Nanobody substitutions against a KOW domain-containing protein

The starting design was a 122-residue nanobody, modelled with all three CDR loops and two framework residues against its target, a KOW domain-containing protein from Alicyclobacillus.

Target sequence: MARHPDLPDIGSMVEVLRGRDKGLFGIVVGFDGNRFLLIADGDKRKAERPKKKNALHVRKLPYTASDVVEALKVDGKVTNARLRYAVRQFDEMRQGMTTVATEEGGARNG

Starting nanobody: QVQLQESGGGLVQAGGSLRLSCAAAGRTSSILLMGWFRQAPGKEREFVGTMFWVTGSTYYADSVKGRFIISRDNAKNTVYLQMNSLKPEDTAVYYCAAKLNPGSPGASNRYWGQGTQVTVSS

Computed backbone of the complex, before any changes:
Amino acid sequence: MARHPDLPDIGSMVEVLRGRDKGLFGIVVGFDGNRFLLIADGDKRKAERPKKKNALHVRKLPYTASDVVEALKVDGKVTNARLRYAVRQFDEMRQGMTTVATEEGGARNG
Amino acid sequence: QVQLQESGGGLVQAGGSLRLSCAAAGRTSSILLMGWFRQAPGKEREFVGTMFWVTGSTYYADSVKGRFIISRDNAKNTVYLQMNSLKPEDTAVYYCAAKLNPGSPGASNRYWGQGTQVTVSS
């Protein structure tokens, strides 16, 4: 049986589902064959040493880092600062949605 | 190292079509993207379009969207540029380019073909 899943494309945010990195978010910056993604976040997994992950061990998230796509489609490379910014934007988007839902973080005083 | 060889350039009348080819050889297993740039006389080399090799996703400069189509032949490690509805302003030397996956040996390099002239007469 051939395994040709629809791979998350360049710039997709993914969540690692297995291993030591379980729960981490990263951005697809390359591929190794049809089964493996190269993932980076600009921090733990830097652009110069992206982490190879089996595509079945990540979850594609509904977020594409457009600035990372722009960098990769023309230059084929992306800075760690740009990757960190994209991850931060994603995290803020998620936290903003949670905060709005319970409104005004004041409900939790610490 | 990757070697790129273009073919298919020439002279064509405005409104016509032309198809360029670019074959890749060498370390092709690590190719992240292949695509096309062009350089008109007196201007900087500019992006035309690219294809991410594994997924086939394509991206184009606004000036060519809807008129130019990038396709590929995986068995031949070849990318094509189908240029339709050509305009005099499309006149340029067209260059095939490739980049390797980030983190690969040679990832800091962009690989270029020799270029092929496309001339669109009015």
């Amino acid at each position: 049986m051939a395994r040709h899943p629809d791979l998350p494309d360049i710039g997709s945010m993914v969540e690692v589902l297995r291993g030591r990195d379980k729960g981490l978010f990263g951005i697809v910056v390359g591929f190794d064959g049809n089964r493996f993604l190269l993932i980076a976040d600009g921090d733990k997994r830097k652009a110069e040493r992206p982490k190879k992950k089996n595509a079945l061990h990540v979850r594609k998230l509904p977020y594409t880092a457009s600035d990372v796509v722009e960098a990769l489609k023309v230059d084929g490379k992306v800075t760690n600062a740009r990757l960190r910014y994209a991850v931060r934007q994603f995290d803020e988007m998620r936290q903003g949605m949670t905060t709005v839902a319970t409104e005004e973080g004041g409900a939790r005083n610490g | 190292q990757v070697q790129l060889q273009e073919s298919g350039g020439g002279l064509v009348q405005a409104g016509g079509s032309l198809r360029l080819s670019c074959a890749a050889a060498g370390r092709t297993s690590s190719i992240l993207l292949m695509g096309w740039f062009r350089q008109a006389p007196g201007k900087e080399r500019e992006f035309v379009g690219t294809m991410f090799w594994v997924t086939g996703s394509t991206y184009y400069a606004d000036s060519v969207k809807g008129r130019f189509i990038i396709s590929r032949d995986n068995a031949k490690n070849t990318v094509y540029l189908q240029m339709n509805s050509l305009k005099p302003e499309d006149t340029a030397v067209y260059y095939c380019a490739a980049k390797l996956n980030p983190g690969s040996p040679g990832a800091s390099n962009r690989y270029w073909g020799q270029g092929t002239q496309v001339t669109v007469s009015s």

Residues are numbered sequentially along each chain, without an antibody numbering scheme. Every structure and binding outcome here was computed, not measured.

The nanobody's CDR1 and framework met the target's helix around Lys73 and Val74. CDR2 reached from that helix to the target's Asp9, Ile10 and Phe31, while CDR3 lay against the strand residues Val29, Phe31 and Leu38, and against Asp75 and Gly76 at the helix end. Each design below added one substitution to the current lead, initially this starting nanobody.

Design 1. The predicted affinity of the G103N variant came out far behind the current lead. Gly103, in CDR3, had only grazed the target's loop residues Ala47, Glu48 and Pro50, and with asparagine no reliable complex emerged. The position may need glycine's small size or backbone freedom.

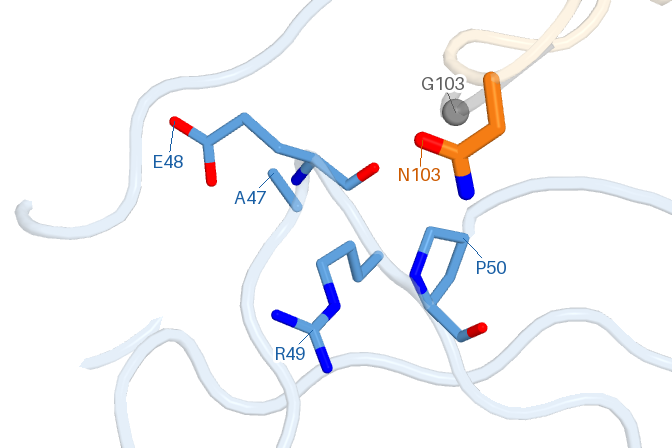
G103N laid onto the earlier pose near Ala47, Glu48, Arg49 and Pro50, with the old side chain gray, the new one orange and target residues blue. In every panel, a dashed line is a polar contact in that particular model; some don't hold up in repeat predictions, and the text doesn't count them.

Design 2. The L33N variant, modelled with the target, seemed a stronger binder. In CDR1, Leu33 had rested against the target's Lys73, whereas asparagine hydrogen-bonded to the backbone of Leu72 and Lys73. Backbone groups near a helix end often lack partners, which probably suited a small amide. This became the current lead.

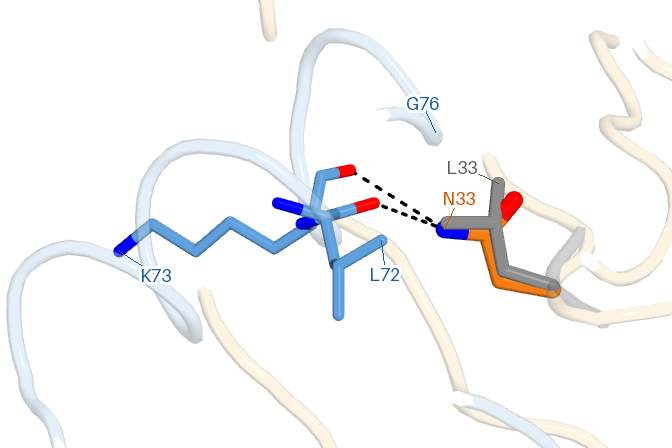
L33N with the target's Leu72, Lys73 and Gly76.

Design 3. With Y59R, the nanobody was predicted to bind far worse. Tyr59, in CDR2, had lain against the target's Val69 and Lys73. Arginine kept Lys73, gave up Val69 and formed a salt bridge with Glu70. Elsewhere, the binder's Phe47 gained contact with Lys73, and its Leu32 left Gly76. These contacts did not readily explain so large a drop.

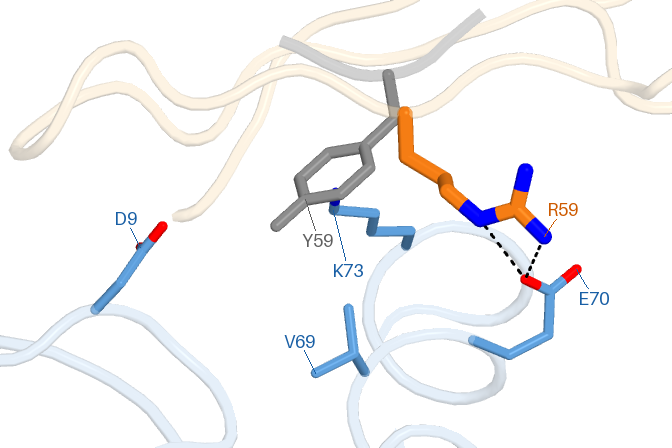
Y59R with the target's Asp9, Val69, Glu70 and Lys73.

Design 4. L32F sharply decreased the computed affinity. Leu32, in CDR1, had touched the target's Gly76 in the starting design, and phenylalanine left no dependable pose. A rigid ring may have been too bulky beside the helix end.

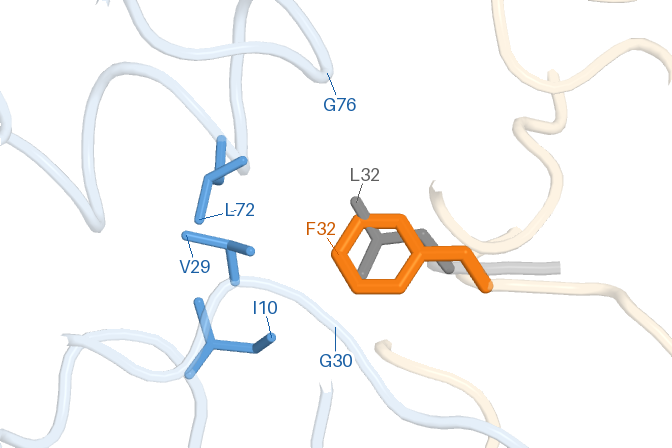
L32F with the target's Ile10, Val29, Gly30, Leu72 and Gly76.

Design 5. As a result of F52Y, predicted affinity fell steeply. Phe52, in CDR2, had nestled against the target's Ile10, Leu72 and Lys73, but tyrosine kept only Ile10. The binder's Asn33 lost its hydrogen bond to Leu72, and its Thr50 and Leu32 lost contacts too, despite gains elsewhere, including a backbone hydrogen bond from Val54 to the target's His4. The extra hydroxyl probably fitted poorly in this largely nonpolar spot.

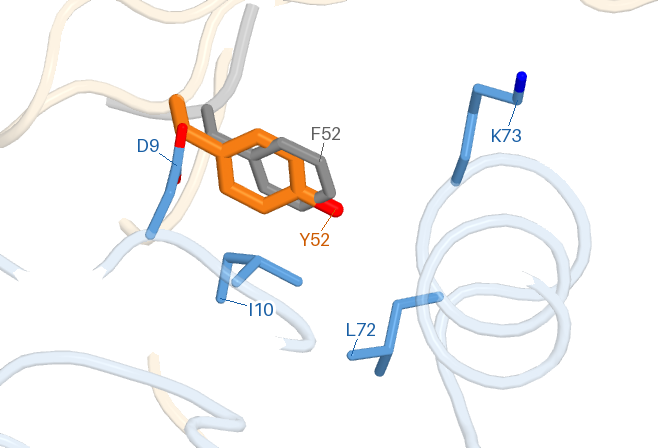
F52Y with the target's Asp9, Ile10, Leu72 and Lys73.

Design 6. K99P appeared highly detrimental to modelled binding. Lys99, in CDR3, had lain along the target's Asp75 and Gly76, and the variant could not be placed with confidence. Proline removed a long, charged side chain and restricted the backbone, and either could have mattered.

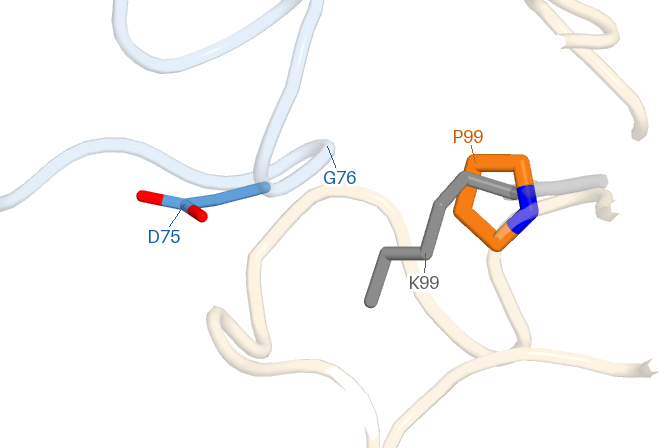
K99P laid onto the earlier pose near the target's Asp75 and Gly76.

Design 7. The K99H variant also came out far behind in predicted affinity, again without a trustworthy pose. Histidine spares the backbone proline's constraint, so the two results together suggested a need for lysine's reach or positive charge near the target's Asp75 and Gly76.

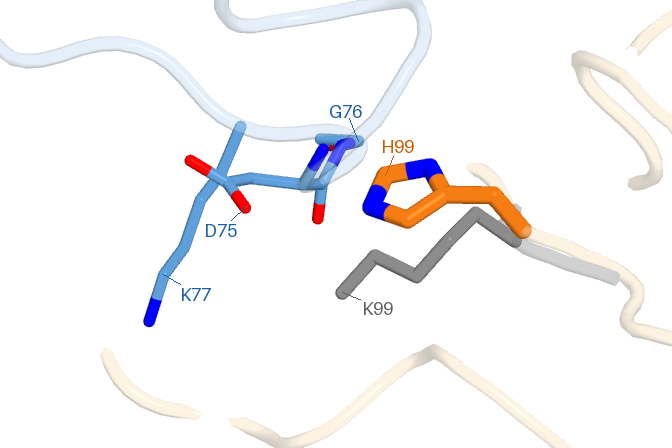
K99H laid onto the earlier pose near the target's Asp75, Gly76 and Lys77.

Design 8. The F52I variant seemed a stronger binder in the model. Isoleucine kept the target's Ile10 and Lys73 and traded Leu72 for Phe31. The binder's Asn101 and Pro102 gained contacts with Phe31 and Pro50, respectively, while its Leu32 left Gly76 and its Lys99 left Asp75. Taken with tyrosine, this suggested that a compact, nonpolar side chain fitted best. The current lead now carried L33N+F52I.

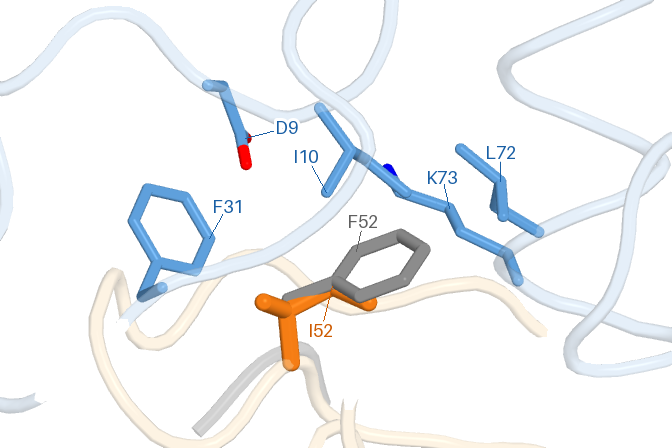
F52I with the target's Asp9, Ile10, Phe31, Leu72 and Lys73.

Design 9. With S57Q, binding was expected to be worse. Ser57, in CDR2, had hydrogen-bonded to the target's Asp9, and glutamine merely leaned against it. The longer side chain probably overshot the distance that suited serine's hydroxyl.

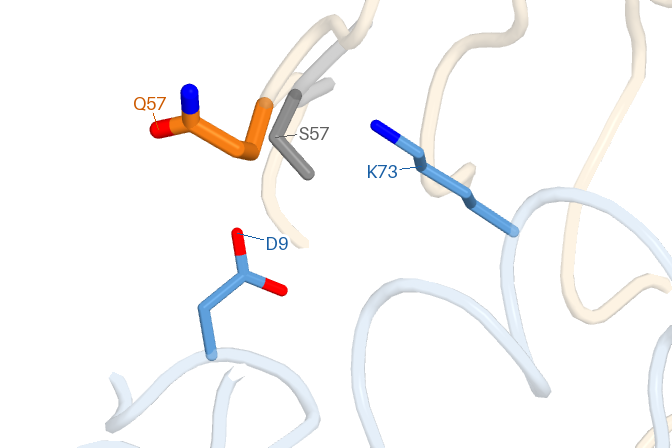
S57Q with the target's Asp9 and Lys73.

Design 10. Y59R, made this time alongside Ile52, increased the predicted affinity. Tyr59 had been touching the target's Lys73 and Val74, and arginine again kept Lys73 and paired with Glu70. Now, though, the binder's Ser57 and Thr58 backbone also hydrogen-bonded to Lys73, and its Leu32 regained Gly76, although the new Asn101 and Pro102 contacts from design 8 lapsed.

Only position 52 distinguished this from design 3, so the salt bridge alone could not explain the gain. Perhaps the smaller isoleucine let CDR2 settle around Lys73. The current lead became L33N+F52I+Y59R.

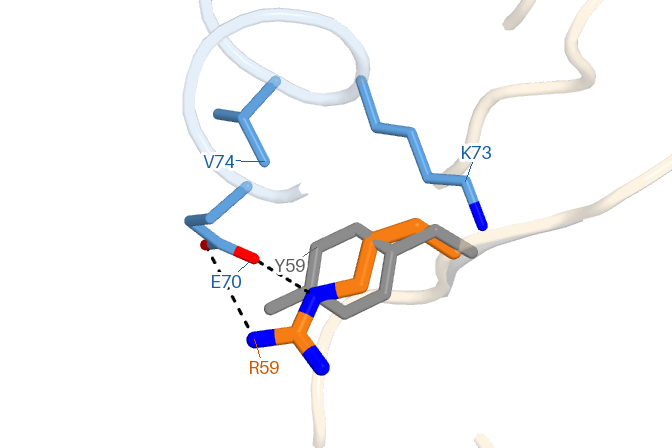
Y59R with the target's Glu70, Lys73 and Val74.

Design 11. As a result of P102R, computed affinity dropped greatly. Pro102, in CDR3, had sat against the target's Val29, and arginine yielded no convincing complex. A long, charged side chain plausibly suited valine poorly, and the loop may have missed proline's stiffness.

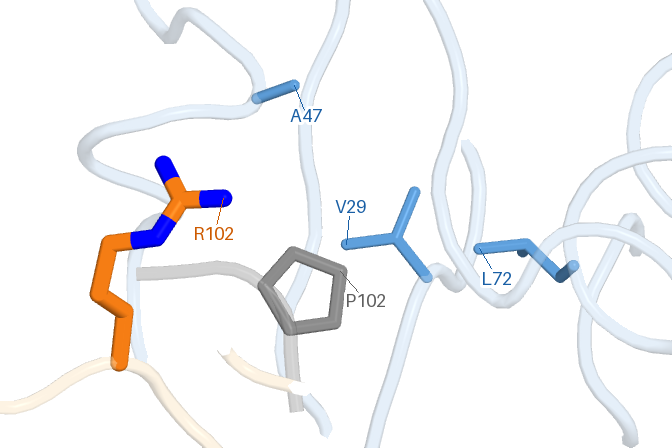
P102R laid onto the earlier pose near the target's Val29, Ala47 and Leu72.

Design 12. N101L appeared very harmful to predicted binding. Asn101, in CDR3, had hydrogen-bonded to the backbone of the target's Phe31 and touched Leu38. Leucine is similar in size but has no side-chain hydrogen-bonding group, which may be why no reliable pose was found.

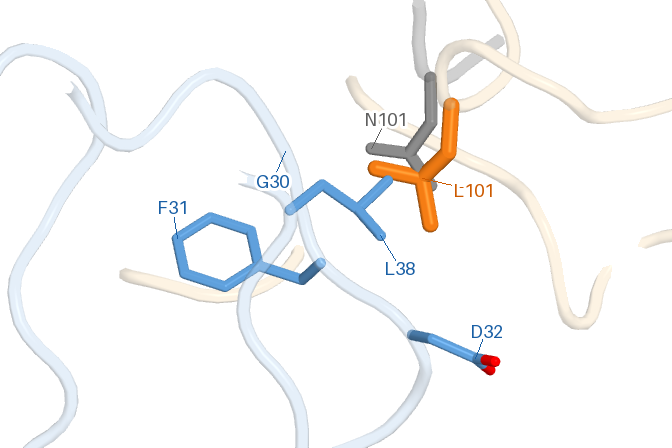
N101L laid onto the earlier pose near the target's Gly30, Phe31, Asp32 and Leu38.

Design 13. The modelled affinity of the G103L variant fell far behind the current lead, with no credible placement. Gly103 had still only brushed the target's Ala47, Glu48 and Pro50. Polar and nonpolar replacements had now fared alike, pointing to space or loop shape as the likely constraint.

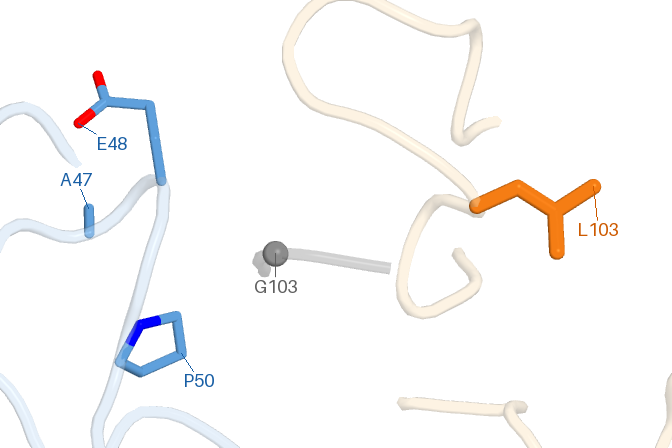
G103L laid onto the earlier pose near the target's Ala47, Glu48 and Pro50.

Design 14. The S57Q variant, modelled on the newer lead, again seemed a weaker binder. Serine's hydrogen bonds to the target's Asp9 and Lys73 both became simple contacts. The binder's Thr55 also lost its hold on Asp9, though Arg59 packed against Glu70. Glutamine apparently disturbed a small polar network.

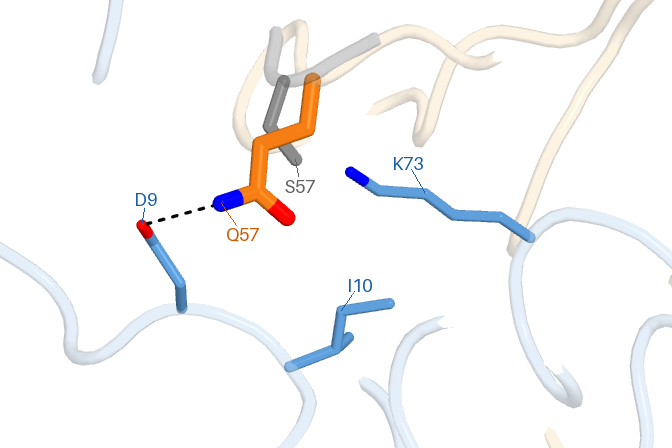
S57Q with the target's Asp9, Ile10 and Lys73.

Design 15. With N101G, the nanobody was predicted to bind much worse, and its pose was uncertain. Glycine removed the side chain that had lain by the target's Phe31 and Leu38, so crowding was unlikely to be the whole story at this position.

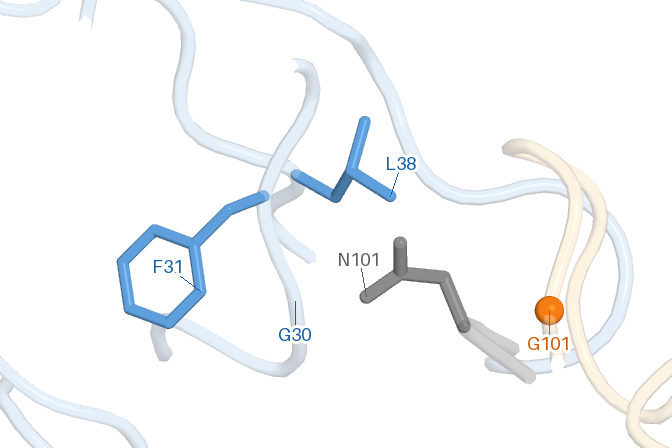
N101G laid onto the earlier pose near the target's Gly30, Phe31 and Leu38.

Design 16. N101M greatly decreased the expected affinity and likewise gave no dependable complex. Methionine might have reached the target's Leu38, but, like leucine and glycine, it lacked an amide. That strengthened the inference that asparagine's bond to the Phe31 backbone anchored CDR3.

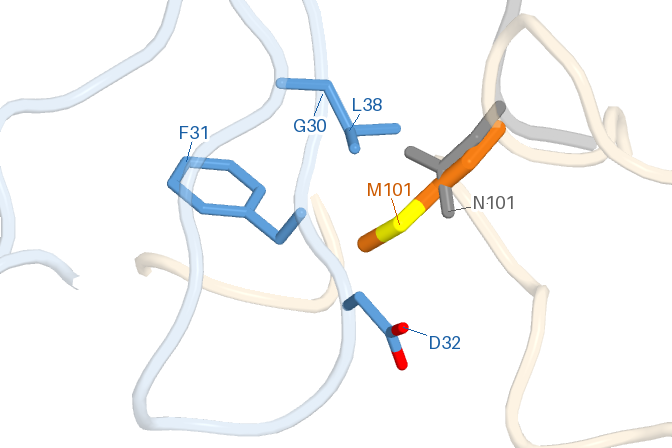
N101M laid onto the earlier pose near the target's Gly30, Phe31, Asp32 and Leu38.

Design 17. With T58R, predicted affinity held roughly steady. This CDR2 residue hydrogen-bonded to the target's Lys73 through its own backbone both before and after, which probably made the side chain unimportant. The current lead kept threonine.

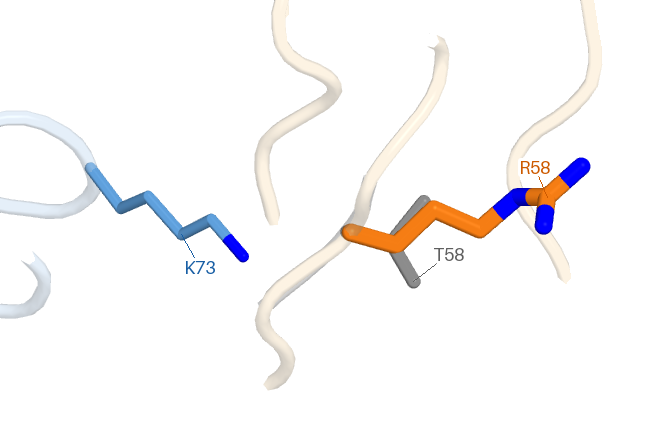
T58R with the target's Lys73.

The best design overall was design 10, L33N+F52I+Y59R, with a confidently modelled interface and predicted binding far better than the start.

Final nanobody: QVQLQESGGGLVQAGGSLRLSCAAAGRTSSILNMGWFRQAPGKEREFVGTMIWVTGSTRYADSVKGRFIISRDNAKNTVYLQMNSLKPEDTAVYYCAAKLNPGSPGASNRYWGQGTQVTVSS

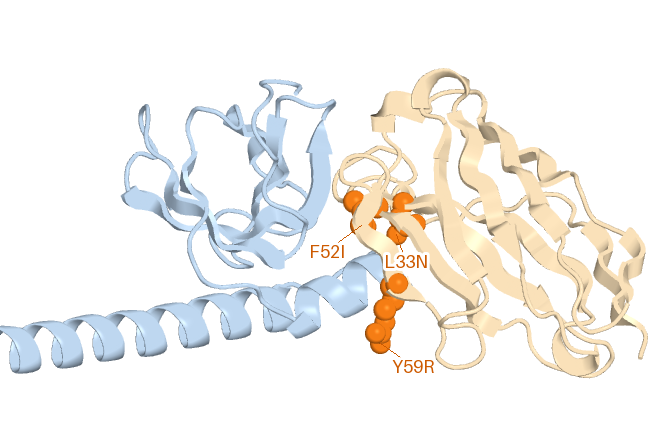
The whole final complex, with the target pale blue, the binder pale orange and side chains that differ from the start as orange spheres.

So what did this target want? At its helix, the predictions favored a small amide at binder position 33 to meet the Leu72 backbone, and arginine at 59 to meet Glu70, though only with isoleucine at 52. That compact, nonpolar side chain sat among the target's Ile10, Phe31 and Lys73, and a short hydroxyl at 57 linked Asp9 and Lys73. Position 58 worked through its backbone and tolerated arginine.

The predictions also favored keeping the binder's Leu32 and Lys99 by the target's Gly76, Asn101 on the Phe31 backbone, Pro102 on Val29, and glycine at 103. The binder's Phe47, Thr50, Val54, Thr55 and Arg110 made contacts too, but were never varied. What the predictions disfavored was added bulk at 32, tyrosine at 52, glutamine at 57, and every replacement tried in CDR3, even where the original residue hardly touched the target.